# Design review: a helical minibinder on the flagellar protein FliT

The target is FliT, a bacterial flagellar export chaperone, here from Gammaproteobacteria. The chosen site poses a mixed chemical problem. It is a long, mostly helical surface on which oily side chains and an exposed tryptophan alternate with acids and arginines. A binder has to bury the greasy parts without stranding a charge or placing it beside one of the same sign. Both the structures and the outcomes below come from computer prediction, judged at the binding interface; nothing was measured.

Target sequence: MANAVEQLQHTHSSLIDAVKAGDWQQVGELDRLCRDQVRQAMEDPQRDDQQVAVVLEDLSETYREVVALCQAVQGKLAEELQDLQRGRQGAKVYQMFR

Starting binder, 64 residues: PSDEEKIKIVEKQVEEALKEGDIELAKILIQKLELLIVQSEIEKLKKEIQELKEILEKYVGENN

In the starting model, one long binder helix, helix 2, supplied nearly all the contacts. Its I28, L35, V38, I42, L45, I49, L52 and L56 lay against oily target residues, from L81 and L77 past W24 and C70 to Y63, L59 and L56. Around them, binder D22 paired with target R88, and binder E48 and E51 both paired with target R35. Each mutant below carried one mutation and was compared with the parent sequence, meaning the best design up to that point.

1. The first mutation was Q31P, in binder helix 2. Q31 hydrogen-bonded to target E80 and to the backbone of target L77, and it packed against L81. The mutant was expected to be a weaker binder, so the parent sequence stayed. P31 could not be placed with confidence in the model. Proline cannot make the usual backbone hydrogen bond within a helix and has no polar side chain to replace glutamine's, so either lack may have contributed.

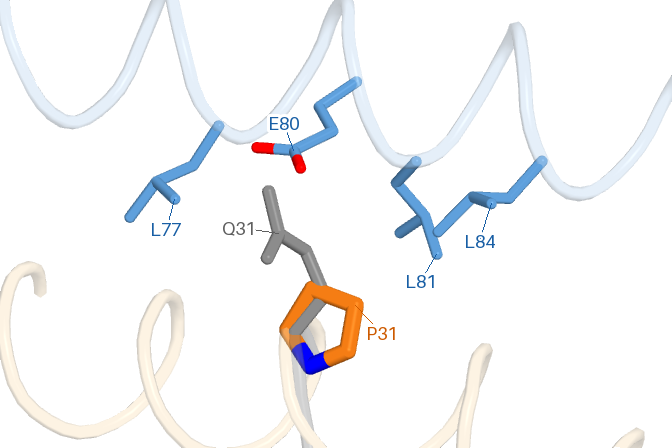
Close-up of Q31P, with the old side chain in gray, the new one in orange and target residues L77, E80, L81 and L84 in blue. Dashes in these pictures mark polar contacts in a single prediction; the text follows the consensus of the predictions, so the two can differ.

2. E51D shortened an acid further along helix 2, where E51 formed a salt bridge with target R35. The prediction put mutant and parent sequence about level, and the parent was kept. D51 made no steady contact with the target, while binder E48 now lay against target D31. Since E48 also paired with R35 in the starting model, it may have covered for the lost salt bridge.

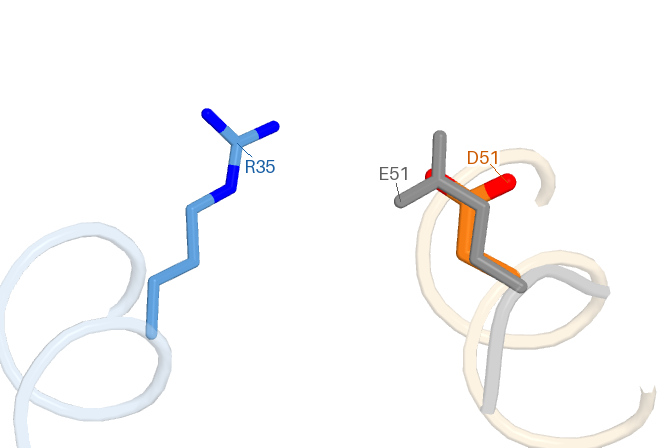
Close-up of E51D beside target residue R35.

3. E41L replaced an acid in the middle of helix 2 with an oily side chain. E41 had only grazed target W24, V27 and G28. The mutant came out far ahead in the prediction and became the new parent sequence. L41 packed against W24 and V27, binder K32 now reached L81, and binder K44 formed a salt bridge with target D31. A likely reason is that leucine suits this greasy patch better than a charged carboxylate does, though the neighbors' new contacts may have helped.

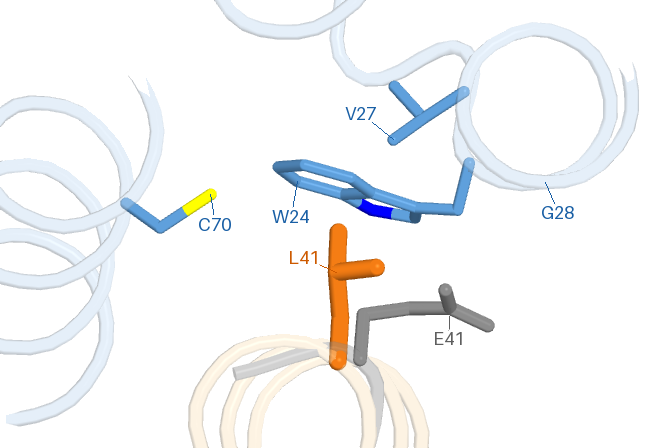
Close-up of E41L with target residues W24, V27, G28 and C70.

4. V38W put a large aromatic at a helix 2 position where V38 packed against target W24 and C70. The mutant ranked far lower, and the parent sequence with L41 stood. W38 did touch more of the target, namely G22, W24, C70, V73 and L77. In exchange, binder E34 lost its hydrogen bond to W24 and its packing on L77, and K32 lost L81. The bulky ring probably claimed its space at the neighbors' expense.

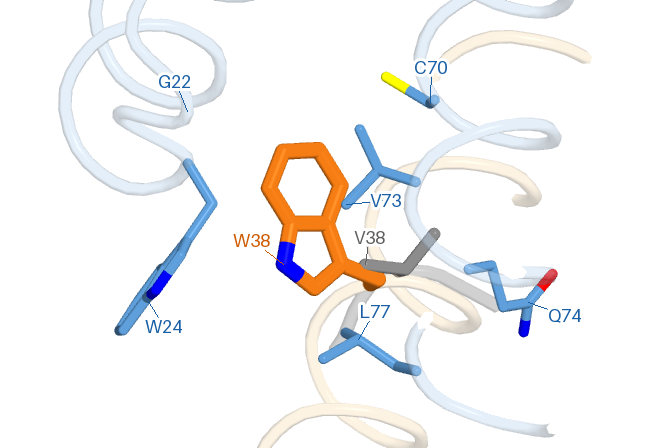
Close-up of V38W with target residues G22, W24, C70, V73, Q74 and L77.

5. V38I tried a smaller enlargement at the same place, again starting from valine's contacts with target W24 and C70. No real change in affinity was predicted, and V38 was retained. I38 kept both contacts and added Q74, while binder L35 lost its packing on L81. One extra carbon seems to fit here, but the model gives no sign that it is needed.

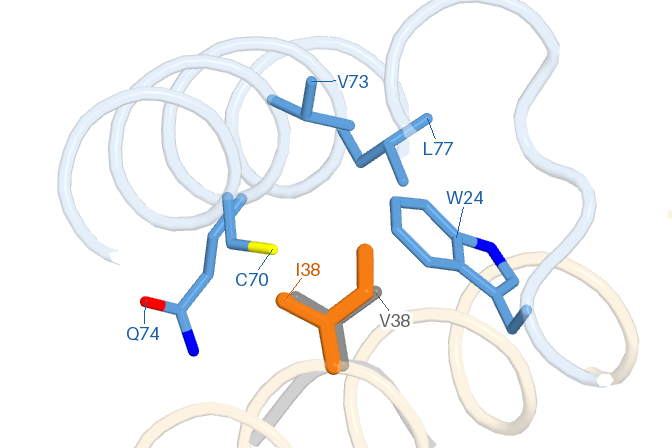
Close-up of V38I with target residues W24, C70, V73, Q74 and L77.

6. V38H exchanged the same valine, still packed on target W24 and C70, for a polar aromatic ring. A large predicted loss followed, and the parent sequence was unchanged. H38 held on to W24 and touched V73 but gave up C70. Around it, K32 lost L81, E34 lost its hydrogen bond to W24, and I37 lost its packing on W24. Histidine is both more polar and bulkier than valine, and either property could be to blame.

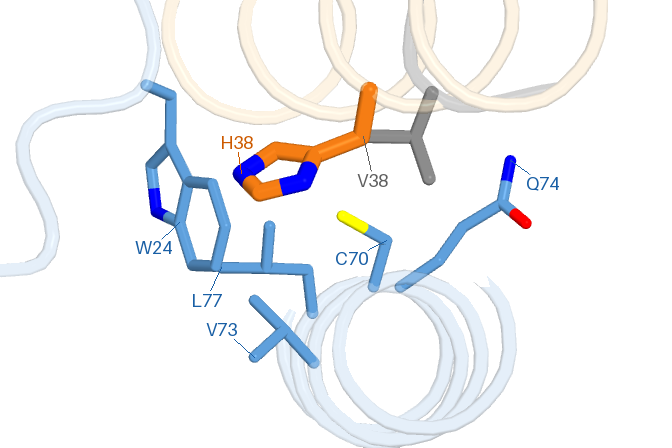
Close-up of V38H with target residues W24, C70, V73, Q74 and L77.

7. K44G removed a whole side chain from helix 2. K44 formed a salt bridge with target D31, although it also sat near the like-charged R35. The mutation was expected to reduce affinity, and K44 remained. G44 had no steady contact with the target, and binder L35 lost L81. Losing the partner for D31 is one plausible cause; glycine also loosens helices, and this mutant cannot separate the two.

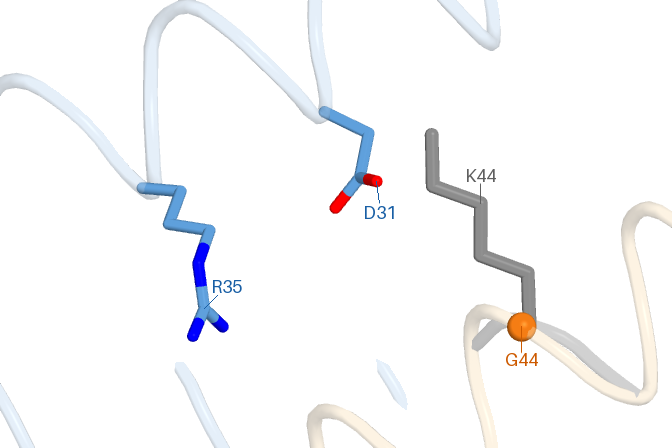
Close-up of K44G with target residues D31 and R35.

8. Q31K returned to position 31, where Q31 hydrogen-bonded to target E80 and to the backbone of L77 and packed on L77 and L81. This mutant was expected to be a stronger binder and became the parent sequence, now carrying K31 and L41. K31 packed along L77, E80, L81 and L84 and formed a salt bridge with E80. Its longer chain probably covers more of this stretch, with the opposite charge as a possible bonus.

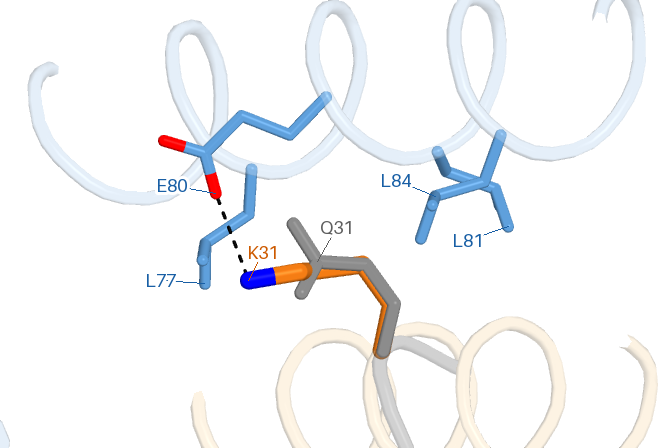
Close-up of Q31K with target residues L77, E80, L81 and L84.

9. E34F swapped an acid in helix 2 for a phenyl ring. E34 was packed against target L77. The mutant fell behind in the prediction, and E34 was kept. F34 still packed on L77, but binder K31 lost its own contact with that residue and L35 lost L81. The larger ring may have crowded its neighbors while adding no target residue of its own.

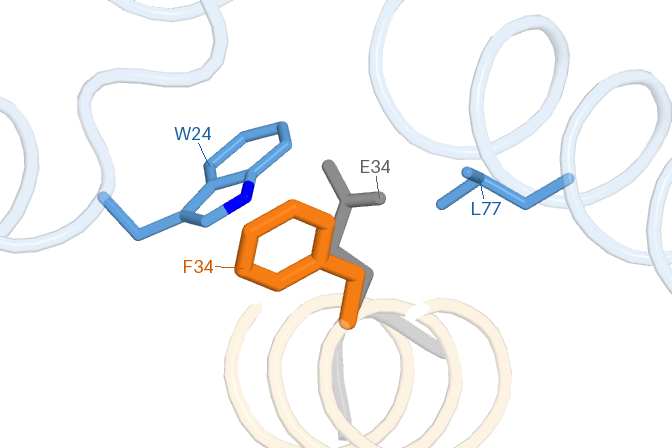
Close-up of E34F with target residues W24 and L77.

10. L41V trimmed the leucine that packed on target W24 and V27. The mutant was predicted to bind about as well as the parent sequence, which was left as it was. V41 made only light contact with W24, V27 and C70. Valine is shorter but still oily, so staying nonpolar may matter more here than reaching far.

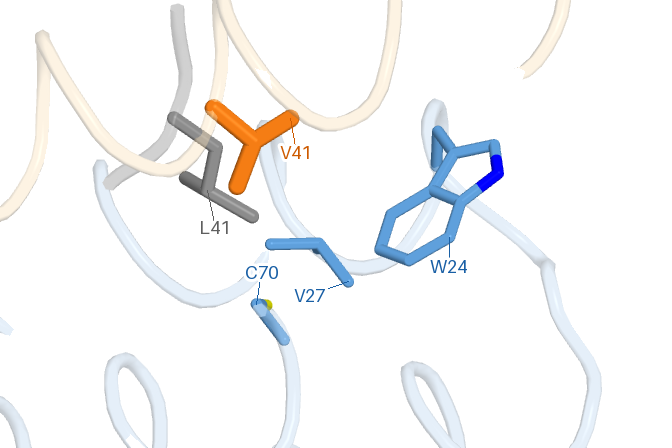
Close-up of L41V with target residues W24, V27 and C70.

11. K46E reversed a charge in helix 2, where K46 packed on target V67. Predicted affinity hardly moved, and the parent sequence stayed. E46 packed on V67 as well. With an uncharged partner, the sign of the charge probably counts for little.

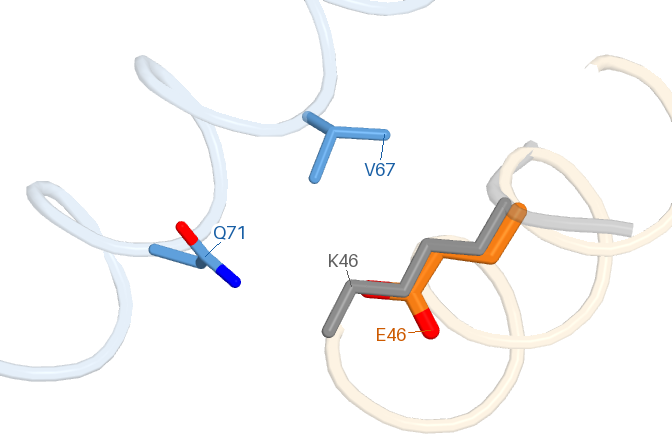
Close-up of K46E with target residues V67 and Q71.

12. K31L tested an oily side chain in place of the lysine that packed on target L77, E80, L81 and L84 and paired with E80. The two ranked about equal, so K31 was kept. L31 still packed on E80, L81 and L84, without the salt bridge. Packing along this stretch may therefore matter at least as much as the charge.

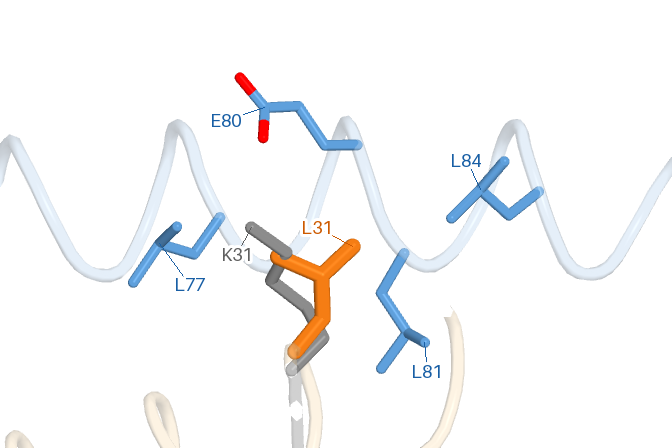
Close-up of K31L with target residues L77, E80, L81 and L84.

13. V38Y brought a third aromatic ring to position 38, where V38 now packed on target W24, C70 and Q74. The mutant was expected to bind more weakly, and the valine remained. Y38 hydrogen-bonded to W24 and packed on W24, C70, V73 and L77, so the listed contacts do not explain the loss. Its size, shared with tryptophan, is a reasonable suspect.

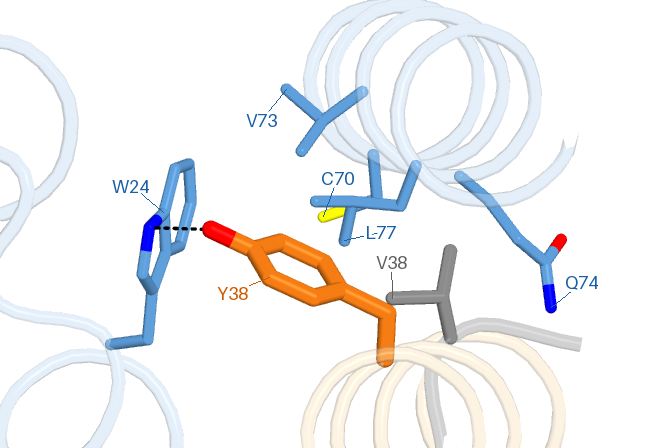
Close-up of V38Y with target residues W24, C70, V73, Q74 and L77.

14. I55V removed one carbon near the end of helix 2, where I55 packed on target M42 and L56. The prediction showed no meaningful difference, and I55 stayed. V55 packed on the same two residues, which fits such a small change between two oily side chains.

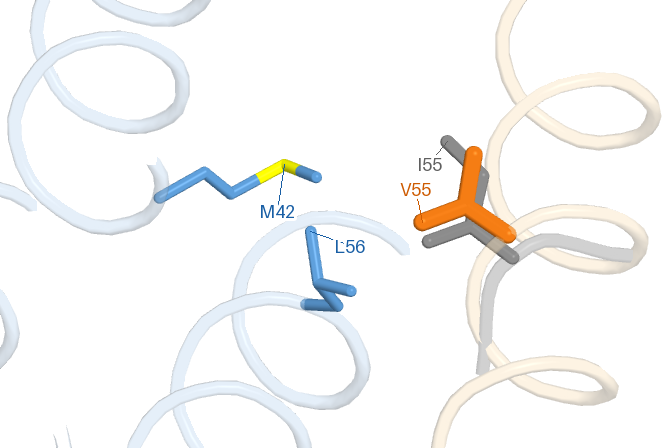
Close-up of I55V with target residues M42 and L56.

15. E48M replaced an acid that formed a salt bridge with target R35 and packed on Y63, but sat close to the like-charged D31. The mutation was expected to enhance affinity, and M48 joined K31 and L41 in the parent sequence. M48 packed on C34, R35 and Y63. Nearby, K44 exchanged its salt bridge with D31 for a backbone hydrogen bond to R35, and L45 moved from V66 to D31, while L52 lost Y63. Relief from the repulsion near D31, together with the added oily contact, may have outweighed the lost salt bridge.

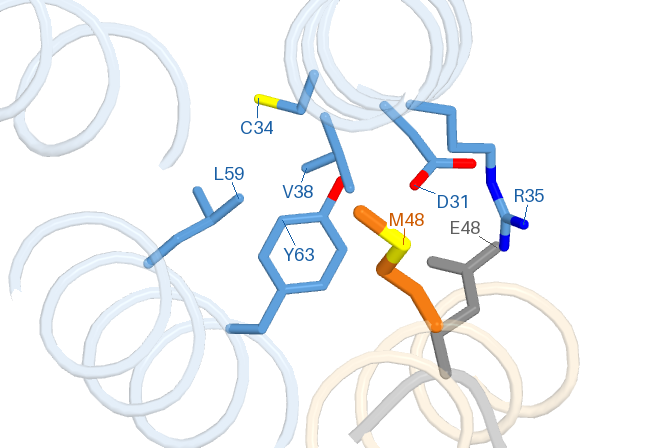
Close-up of E48M with target residues D31, C34, R35, V38, L59 and Y63.

16. K47E reversed the charge on a helix 2 residue that only brushed target R35. Mutant and parent sequence were predicted to be nearly equivalent, and K47 stayed. E47 touched R35 just as lightly, while binder E34 packed on W24. A side chain this marginal probably has little influence.

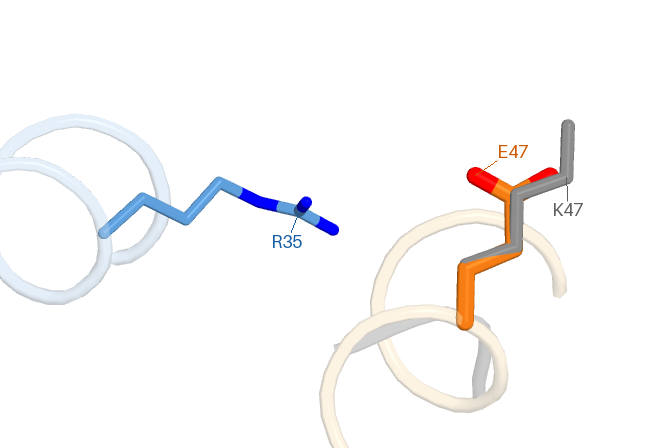
Close-up of K47E beside target residue R35.

17. L25Q made a residue at the start of helix 2 polar; L25 had barely reached target R88. Expected affinity was essentially unaltered, and L25 was kept. Q25 made the same faint contact, as might be expected at the rim of the interface.

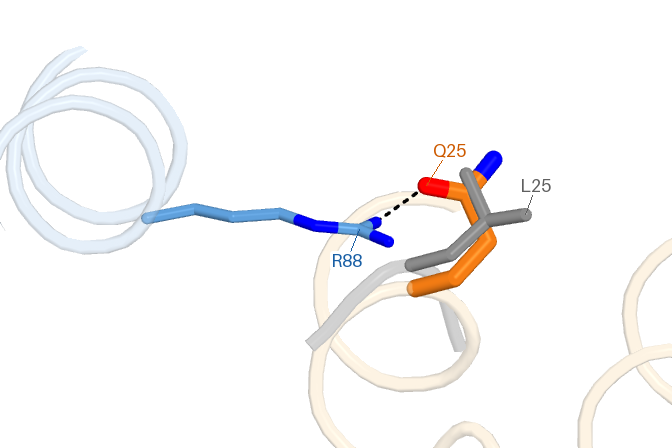
Close-up of L25Q beside target residue R88.

18. I49L rearranged the branching of an oily side chain that packed on target Y63 and R64. The mutant neither gained nor lost appreciably in the prediction, so I49 remained. L49 kept both contacts and added S60. Binder V38 picked up Q74 and L45 lost V67, so the small shifts may have offset one another.

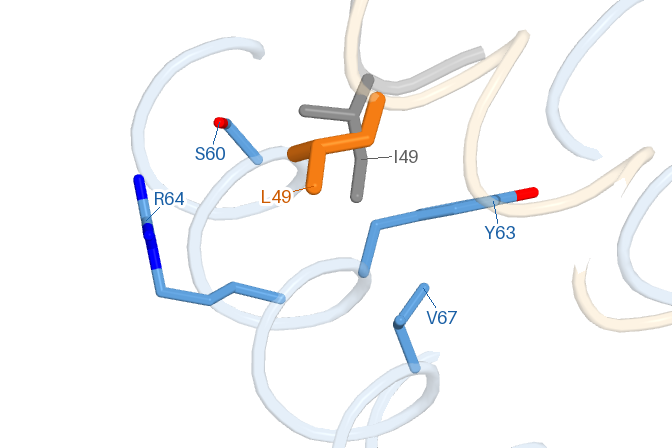
Close-up of I49L with target residues S60, Y63, R64 and V67.

The overall best was thus the parent sequence carrying Q31K, E41L and E48M, predicted to be a far stronger binder than the starting design.

Final binder: PSDEEKIKIVEKQVEEALKEGDIELAKILIKKLELLIVQSLIEKLKKMIQELKEILEKYVGENN

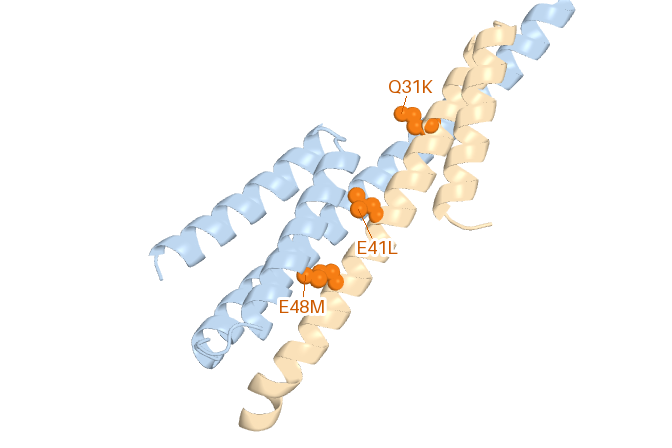
The whole final complex, with the target in pale blue, the binder in pale orange and the side chains that differ from the start as orange spheres.

What this target wants, as far as these predictions go, is a continuous oily stripe along one binder helix. At position 41, facing target W24 and V27, they favor leucine or valine over glutamate. At 38 they favor a compact aliphatic, valine or isoleucine; tryptophan, tyrosine and histidine all ranked lower, even when they touched more of the target. Positions 49 and 55 accept closely related aliphatics. L35, I42, L45, L52 and L56 also line the stripe, but they were never varied, so their importance is inferred from contacts alone.

Around the stripe, position 31 favors a long side chain that can lie along L81 and L84. Lysine and leucine ranked alike, and proline is best avoided. Position 48, between D31 and R35, favors methionine over glutamate. Glutamate is favored over phenylalanine at 34, and lysine over glycine at 44, though the reason at 44 is unsettled because its salt bridge with D31 was absent once M48 was in place. Positions 25, 46, 47 and 51 tolerated the single changes tried, which makes them reasonable places to adjust other properties. The main things to avoid are bulky rings at 34 and 38 and an acid facing W24.